Scientist: The target is a thioredoxin-like fold domain-containing protein, and the binder is an antibody Fv.

Target: MGKLILLKKHNCTGCELVDLYLTNEGIHYHTYDVEAAPELAAKYGVMSVPVLLKLDDEGEEVDRIVGYAPDAISQMIE

Starting design: VH: EVQLVQSGAEVKKPGESLKISCKGSGYDFTLHWIGWVRQMPGKGLEWMGDIFPLTSKIYYSEKFKVQVTISADKSISTAYLQWSSLKASDTAMYYCARYADGDSSYADYWGQGTLVTVSS VL: DIVMTQTPLSLSVTPGQPASISCRSSQSLLDNNGYGLPHWYLQKPGQSPQLLIYEISNRFEGVPDRFSGSGSGTDFTLKISRVEAEDVGVYYCMQNRQSPTTFGQGTKVEIK

Folding the sequences together gives this model.
């Protein structure tokens, strides 16, 4: 379908919780460090981390989840 | 009450290994970053690295990443700083510090410090 | 790396007089989305560092209101409206906007 991108940074508790949830559920995703790659945060208008983006095959955003929200993540992935 | 209690002072010789500890209590240890900070005699504070105990995610300062190992044992609420081969230049005070809740970027509680003296 | 430069490095103050410490970052510390705002710590003689001010201007619990912080962009200031004997020590600014975390060189405050 598309791909999942987790935007994260150093010393981000919520980011680590999202990483753990996705890993434990066996979900494939990419991570981007907004400190190292700020252009992605700018492109998608990301104001804070964590943000999990769902993109289509053209790289257009179709959904997002802000913060650590496992119920919402589960719904996004199904 | 939040407390960070560090292991006691150490006197070592160059080439010896060392593992010092930082035990957290009064909060959920696994949900807060723990940082290590060096202070050489008469000098300022230097961040060495930090760890998120629940996931064992570690960030190292480039200066320190080949010199030390950071780890944690969440079952006993303890973080560690470890050298495989000490140098005289490792003589310093070492602090652990807990980072505040959430996406905070600051340390709110500090351990009492562990003085490490390395001399021949 | 973001360099934090403090001035002055040493300050001798008559009790009851104000003190001001400057911290300048080598890159802008953005404040429009709350990322990476700098903090201030005090290390009293023989003690661990303690948090004074977080995110430019918020006093940590138990910190007297004679301490205040201000600034934006690259320029930040800690002020003590009336210095007391218990305020003696070394003051550090710190950024964690980006890794590595960095501290200023420290400002030693003494009573004369």
């Amino acid at each position: 379908m598309g791909k999942l991108i987790l935007l994260k940074k150093h010393n981000c508790t919520g980011c680590e919780l999202v990483d753990l949830y996705l890993t434990n559920e066996g979900i494939h995703y990419h991570t981007y460090d907004v400190e190292a790659a700020p252009e992605l945060a700018a492109k998608y208008g990301v104001m804070s981390v964590p943000v999990l983006l769902k993109l289509d095959d053209e790289g257009e955003e179709v959904d997002r989840i802000v913060g650590y929200a496992p119920d919402a993540i589960s719904q996004m992935i199904e | 009450e939040v407390q960070l209690v560090q292991s006691g002072a150490e006197v070592k010789k160059p080439g010896e290994s060392l593992k010092i500890s930082c035990k957290g209590s009064g909060y959920d240890f696994t949900l807060h970053w723990i940082g290590w900070v060096r202070q050489m005699p008469g000098k300022g504070l230097e961040w060495m690295g930090d760890i998120f105990p629940l996931t064992s995610k570690i960030y190292y300062s480039e200066k320190f990443k080949v010199q030390v190992t950071i780890s944690a044992d969440k079952s006993i609420s303890t973080a560690y700083l470890q050298w495989s081969s000490l140098k005289a230049s490792d003589t310093a005070m070492y602090y652990c510090a807990r980072y505040a809740d959430g996406d905070s970027s600051y340390a709110d509680y500090w351990g009492q410090g562990t003085l490490v003296t390395v001399s021949s | 790396d973001i360099v934090m430069t403090q001035t002055p490095l040493s300050l001798s103050v008559t009790p009851g007089q104000p003190a001001s410490i400057s911290c300048r970052s080598s890159q802008s510390l953005l404040d429009n989305n709350g990322y990476g705002l700098p903090h201030w710590y005090l290390q009293k003689p023989g003690q661990s560092p303690q948090l004074l001010i977080y995110e430019i201007s918020n006093r940590f619990e138990g910190v007297p209101d004679r301490f205040s912080g201000s600034g934006s962009g690259t320029d930040f200031t800690l002020k003590i409206s009336r210095v007391e004997a218990e305020d003696v020590g070394v003051y550090y600014c710190m950024q964690n906007r980006q890794s590595p975390t960095t501290f200023g060189q420290g400002t030693k405050v003494e009573i004369k």

How does the design sit?

Colleague: It centers on the target loop holding His10 and Asn11. Heavy-chain Asp50 hydrogen bonds to both, heavy-chain Trp47 and Tyr59 rest against His10, and heavy-chain Trp33 and Tyr99 meet Asn11. CDR-H2 also covers the target's helical Thr13, Glu16 and Leu20, while the light chain reaches target Lys9 and Glu35.

Numbering runs sequentially along each chain, not by an antibody scheme. All the complexes are models, so every outcome is a prediction rather than a measurement.

Scientist: The first trial changes heavy-chain aspartate 50 to asparagine and tyrosine 59 to glycine, plus light-chain arginine 97 to tyrosine and serine 99 to arginine. What happens?

Colleague: It ranks worse than the parent sequence, meaning the best design so far, and cannot be placed reliably on the target. Three of the replaced residues touch target His10, so disturbing its surroundings is a plausible cause, though no single change can be blamed.

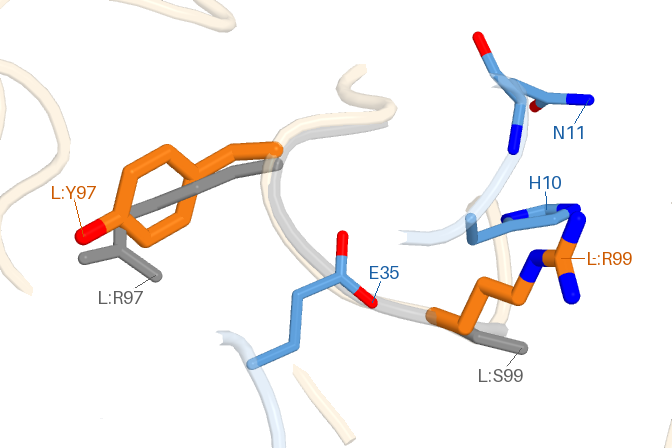
Light-chain arginine 97 to tyrosine and serine 99 to arginine are overlaid on the earlier pose, with old side chains gray, new ones orange and target His10, Asn11 and Glu35 blue. Each close-up shows one of several predicted models, with close polar atoms joined by dashes; only those that persist from model to model count as bonds in the text.

Scientist: What about heavy-chain phenylalanine 52 to asparagine, in CDR-H2?

Colleague: That is a predicted loss. The ring lies against target Thr13 and Glu16, and the variant has no dependable pose. A small polar amide probably cannot replace that broad contact with the helix.

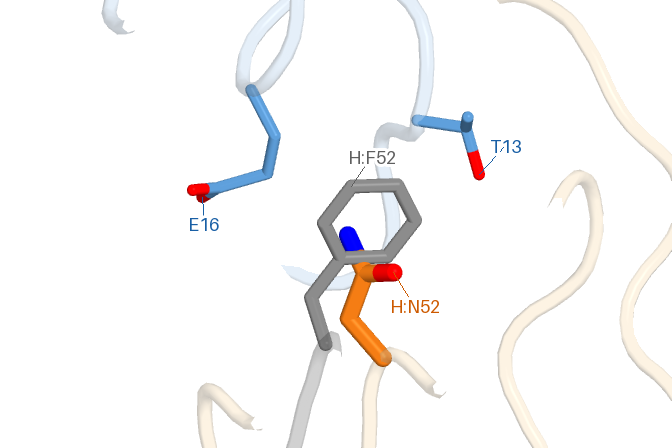
Heavy-chain phenylalanine 52 to asparagine is shown with target Thr13 and Glu16.

Scientist: And heavy-chain leucine 31 to phenylalanine, in CDR-H1?

Colleague: It ranks about the same, so leucine stays. Leucine grazes target Thr13 and Leu17, whereas phenylalanine settles against Leu17. That added hydrophobic contact apparently brings no net benefit.

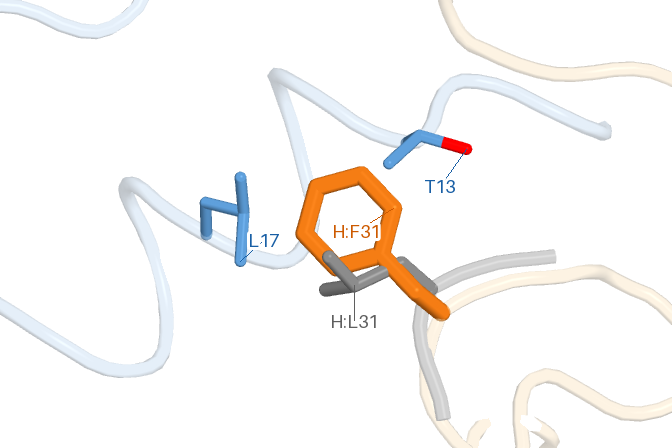
Heavy-chain leucine 31 to phenylalanine appears beside target Thr13 and Leu17.

Scientist: How does heavy-chain phenylalanine 52 to tyrosine fare?

Colleague: Predicted binding is weaker. The fit against target Thr13 and Glu16 gives way to an uncertain placement. Tyrosine adds only a hydroxyl, so together with the asparagine result, this suggests a preference for a nonpolar ring.

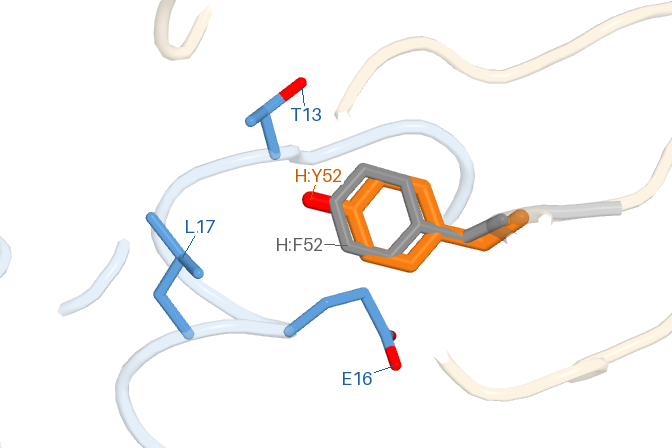
Heavy-chain phenylalanine 52 to tyrosine is drawn with target Thr13, Glu16 and Leu17.

Scientist: What comes of heavy-chain serine 104 to histidine, in CDR-H3?

Colleague: The design ranks worse. Serine only brushes target Asn11, and the variant yields no trustworthy pose. A bulkier ring might crowd the loop, but so slight a contact does not establish the reason.

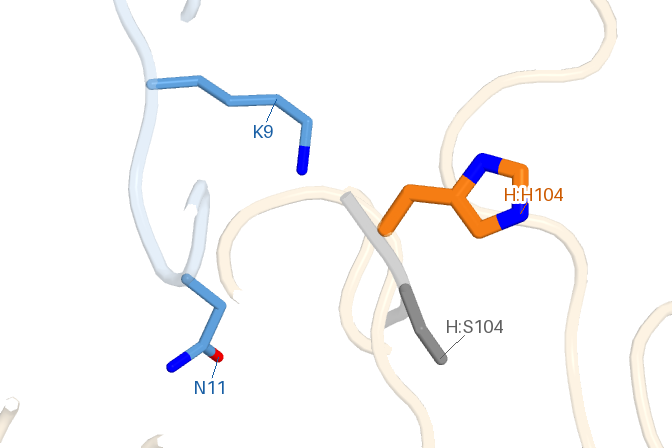
Heavy-chain serine 104 to histidine is overlaid on the earlier pose near target Lys9 and Asn11.

Scientist: And heavy-chain lysine 57 to glutamate, in CDR-H2?

Colleague: It brings a predicted loss. Lysine lies alongside target Glu16, and with glutamate the binder's placement becomes doubtful. Repulsion between neighboring negative charges is a reasonable inference.

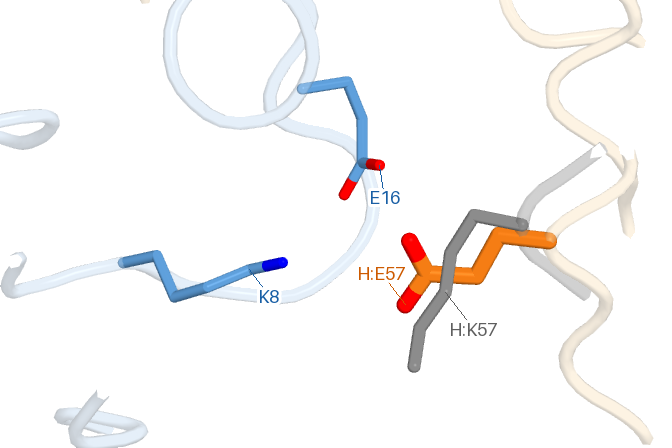
Heavy-chain lysine 57 to glutamate is shown with target Lys8 and Glu16.

Scientist: What does light-chain serine 99 to valine do, in CDR-L3?

Colleague: It ranks better and becomes the parent sequence. Both residues rest against target His10, although serine's backbone hydrogen bond to target Glu35 disappears. Valine's branched side chain may fit the histidine well enough to outweigh that.

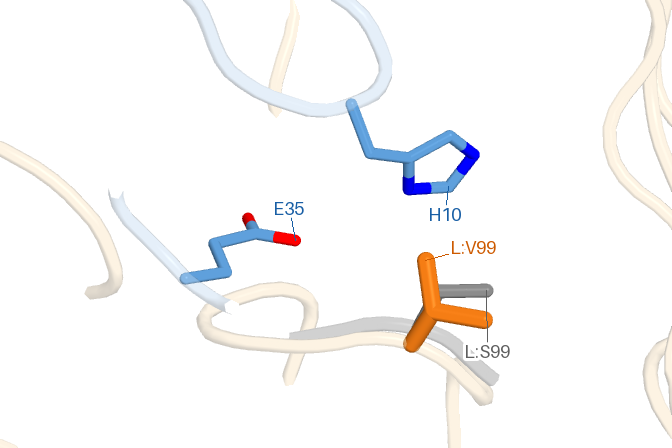
Light-chain serine 99 to valine appears with target His10 and Glu35.

Scientist: In the same loop, what about light-chain arginine 97 to tyrosine alone?

Colleague: The ranking is essentially unchanged, and the change is not kept. Either residue only skims target Glu35, which suggests arginine's charge contributes little here.

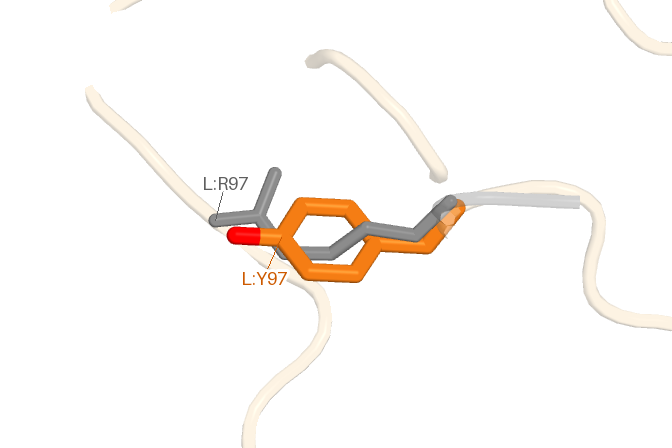
Light-chain arginine 97 to tyrosine is shown with no target residue close enough to draw.

Scientist: The next trial combines heavy-chain serine 105 to alanine with light-chain leucine 30 to proline, arginine 97 to tyrosine and valine 99 to threonine. How does it compare?

Colleague: It is a predicted gain, and all four enter the parent sequence. Light-chain Thr99 keeps valine's branched shape but adds a hydroxyl. It hydrogen bonds to target His10 and Glu35 and restores the backbone bond to Glu35. Heavy-chain Ala105, in CDR-H3, sits against target Asn11, where serine only grazes target Lys9.

Light-chain Tyr97 brushes target Lys9, Glu35 and Pro38, while light-chain position 30 has no lasting contact either way. Elsewhere, light-chain Tyr35 gains target Val34 and Ser48, but hydrogen bonds from heavy-chain Thr55 to target Glu16 and light-chain Asn96 to target His10 disappear. Threonine's bonds are an appealing explanation, but its share is not isolated.

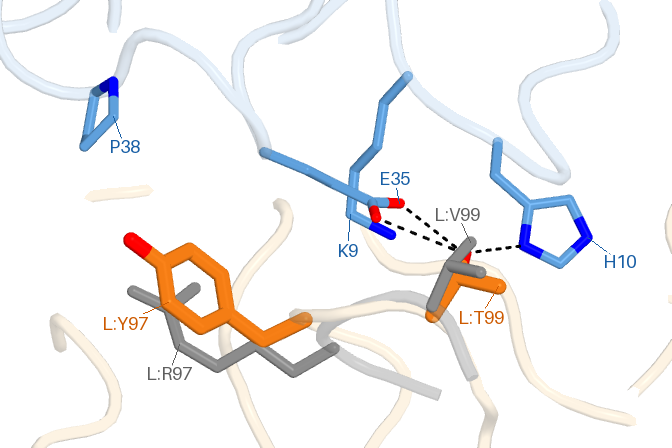
Light-chain valine 99 to threonine and arginine 97 to tyrosine are drawn with target Lys9, His10, Glu35 and Pro38.

Scientist: What happens with light-chain asparagine 33 to tryptophan, in CDR-L1?

Colleague: Predicted binding is stronger, and tryptophan is carried forward. Asparagine hardly reaches target Val46 and Met47, whereas tryptophan spreads across target Val34, Val46, Met47, Ser48 and Val49. Its broad indole probably suits this largely hydrophobic patch. It takes over the Val34 and Ser48 contacts from light-chain Tyr35. Heavy-chain Trp33 also gains a hydrogen bond to the target's Asn11 backbone, and heavy-chain Thr55 regains its bond to target Glu16.

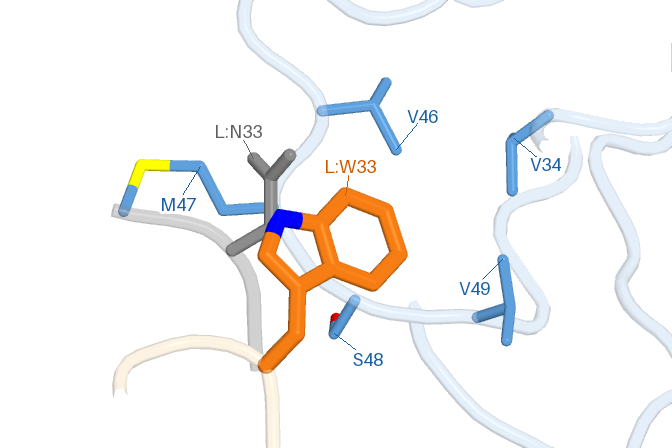
Light-chain asparagine 33 to tryptophan is shown with target Val34, Val46, Met47, Ser48 and Val49.

Scientist: And heavy-chain tyrosine 59 to histidine, in CDR-H2?

Colleague: That ranks worse. Histidine still meets target His10, but His10 loses its contact with heavy-chain Trp47 and its hydrogen bond to heavy-chain Asp50. New interactions, including a salt bridge from heavy-chain Lys57 to target Glu16, do not compensate. The larger tyrosine ring may hold the pocket together.

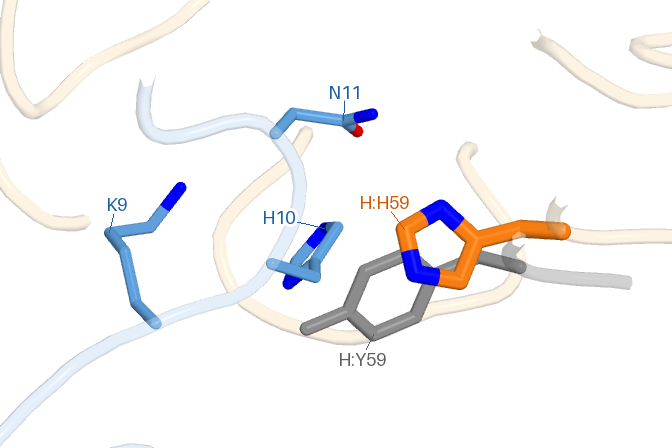
Heavy-chain tyrosine 59 to histidine appears beside target Lys9, His10 and Asn11.

Scientist: How about light-chain asparagine 32 to glycine, in CDR-L1?

Colleague: The result is a predicted loss. Both residues merely graze target Met47, so the local contact does not explain it. Farther away, heavy-chain Trp33 and Thr55 lose their hydrogen bonds to target Asn11 and Glu16. Glycine may loosen the loop and shift the binder.

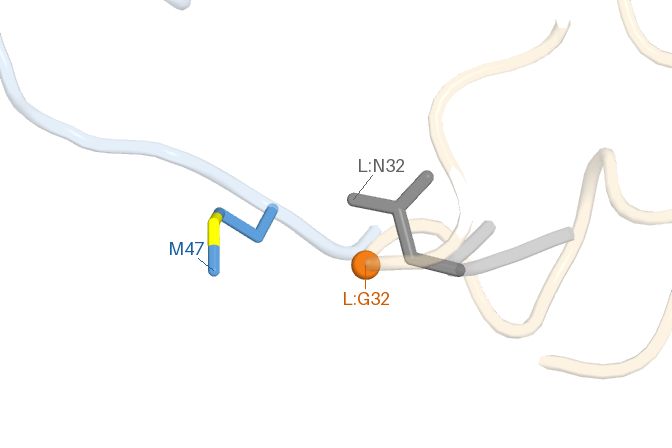
Light-chain asparagine 32 to glycine is drawn with target Met47.

Scientist: What does heavy-chain tyrosine 59 to lysine give?

Colleague: It ranks far worse. Lysine also touches target His10, but heavy-chain Trp47 again loses that contact, and the heavy-chain Trp33 and Thr55 hydrogen bonds go too. Touching His10 is apparently not enough, and a flexible, charged chain seems an even poorer substitute for tyrosine than a small ring.

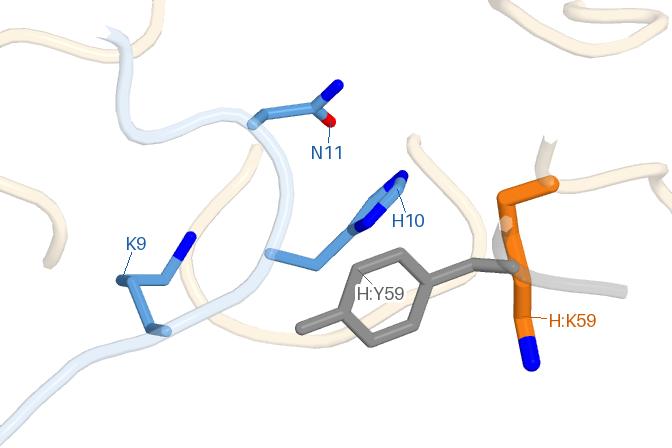
Heavy-chain tyrosine 59 to lysine is shown with target Lys9, His10 and Asn11.

Scientist: And light-chain tryptophan 33 to tyrosine?

Colleague: Predicted binding is weaker. Of the target patch that tryptophan covers, tyrosine retains only Met47, and the same heavy-chain hydrogen bonds disappear. The patch seems to need the indole's breadth as well as an aromatic surface.

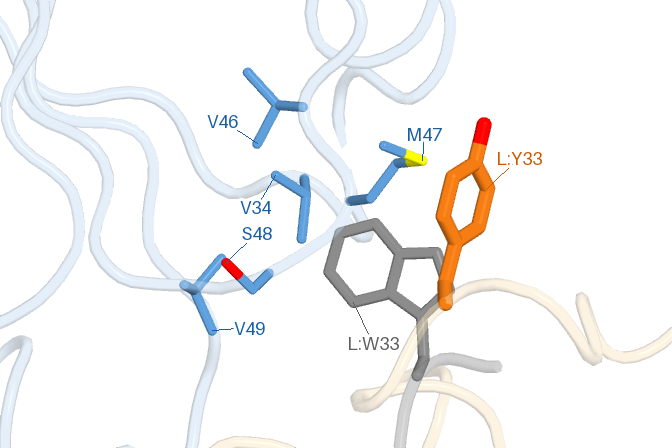
Light-chain tryptophan 33 to tyrosine appears with target Val34, Val46, Met47, Ser48 and Val49.

Scientist: What about heavy-chain leucine 54 to tyrosine, together with light-chain tyrosine 35 to aspartate, tyrosine 97 to glutamine and glutamine 98 to histidine?

Colleague: That is a large predicted loss, with no reliable pose. In the parent sequence, heavy-chain Leu54 meets target Leu20, and light-chain Tyr35 lies against target Lys9 and Val49. Light-chain Tyr97 makes a backbone hydrogen bond to Lys9, while light-chain Gln98 skims target Lys9 and Glu35. Disrupted hydrophobic contacts could be responsible, but the changes cannot be separated.

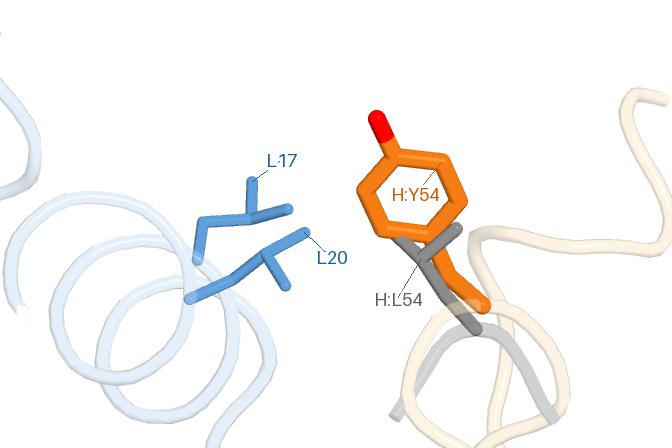
Heavy-chain leucine 54 to tyrosine is drawn beside target Leu17 and Leu20.

Scientist: How does heavy-chain tryptophan 33 to serine fare, in CDR-H1?

Colleague: Predicted binding is far weaker. Tryptophan presses against target Asn11 and Glu16 and hydrogen bonds to the Asn11 backbone, whereas the variant cannot be placed with confidence. Serine is presumably too small to bridge loop and helix.

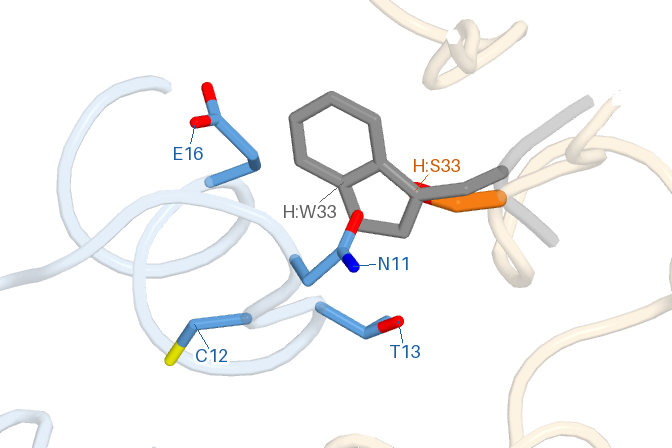
Heavy-chain tryptophan 33 to serine is shown with target Asn11, Cys12, Thr13 and Glu16.

Scientist: And light-chain glycine 34 to lysine, in CDR-L1?

Colleague: It ranks better and is kept. Neither residue holds a steady contact with the target, though neighboring light-chain Trp33 now reaches target Lys9. The effect may be indirect, perhaps because replacing glycine steadies the loop.

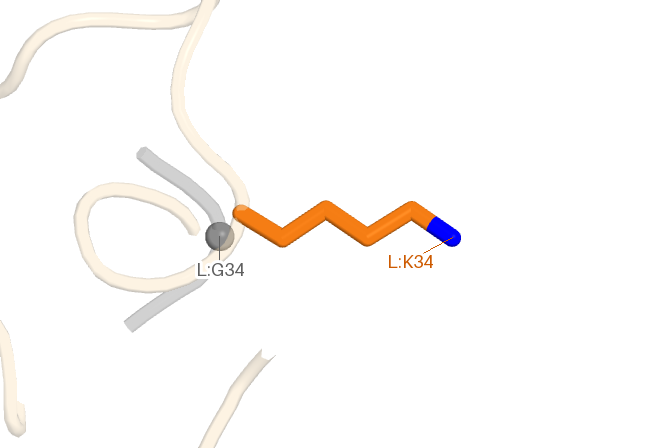
Light-chain glycine 34 to lysine appears with no target residue near enough to draw.

Scientist: Which design is best overall?

Colleague: The one that change produces: VH: EVQLVQSGAEVKKPGESLKISCKGSGYDFTLHWIGWVRQMPGKGLEWMGDIFPLTSKIYYSEKFKVQVTISADKSISTAYLQWSSLKASDTAMYYCARYADGDSAYADYWGQGTLVTVSS VL: DIVMTQTPLSLSVTPGQPASISCRSSQSLPDNWKYGLPHWYLQKPGQSPQLLIYEISNRFEGVPDRFSGSGSGTDFTLKISRVEAEDVGVYYCMQNYQTPTTFGQGTKVEIK

It carries heavy-chain Ala105 and light-chain Pro30, Trp33, Lys34, Tyr97 and Thr99. It ranks far better than the start, with moderate confidence in its predicted interface.

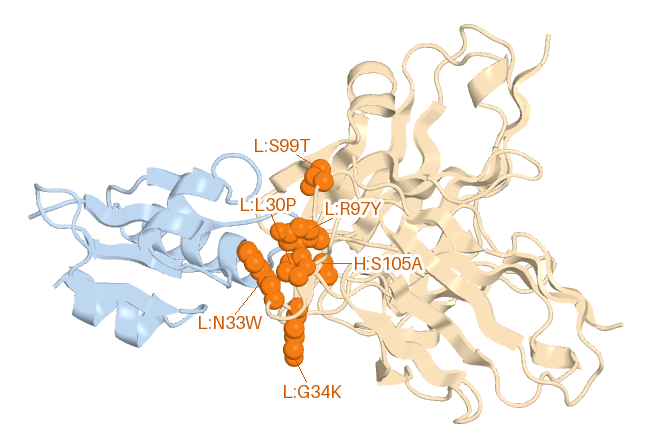
The whole final complex shows the target in pale blue, the binder in pale orange and side chains that differ from the start as orange spheres.

Scientist: So what does this target want from a binder?

Colleague: The predictions favor aromatic walls and hydrogen-bond partners around target His10 and Asn11. Heavy-chain Trp33 and Tyr59 have the clearest support as large rings. Heavy-chain Asp50 and light-chain Asn96 and Thr99 supply polar partners, though none is tested alone. Along the target helix, the models favor a nonpolar ring at heavy-chain 52 and lysine over glutamate at heavy-chain 57. On the patch around target Val34, Met47 and Val49, they favor a broad tryptophan at light-chain 33.

They argue against shrinking those aromatics, adding polarity at heavy-chain 52, placing negative charge beside target Glu16, putting a bulky histidine at heavy-chain 104, or flanking light-chain Trp33 with glycine.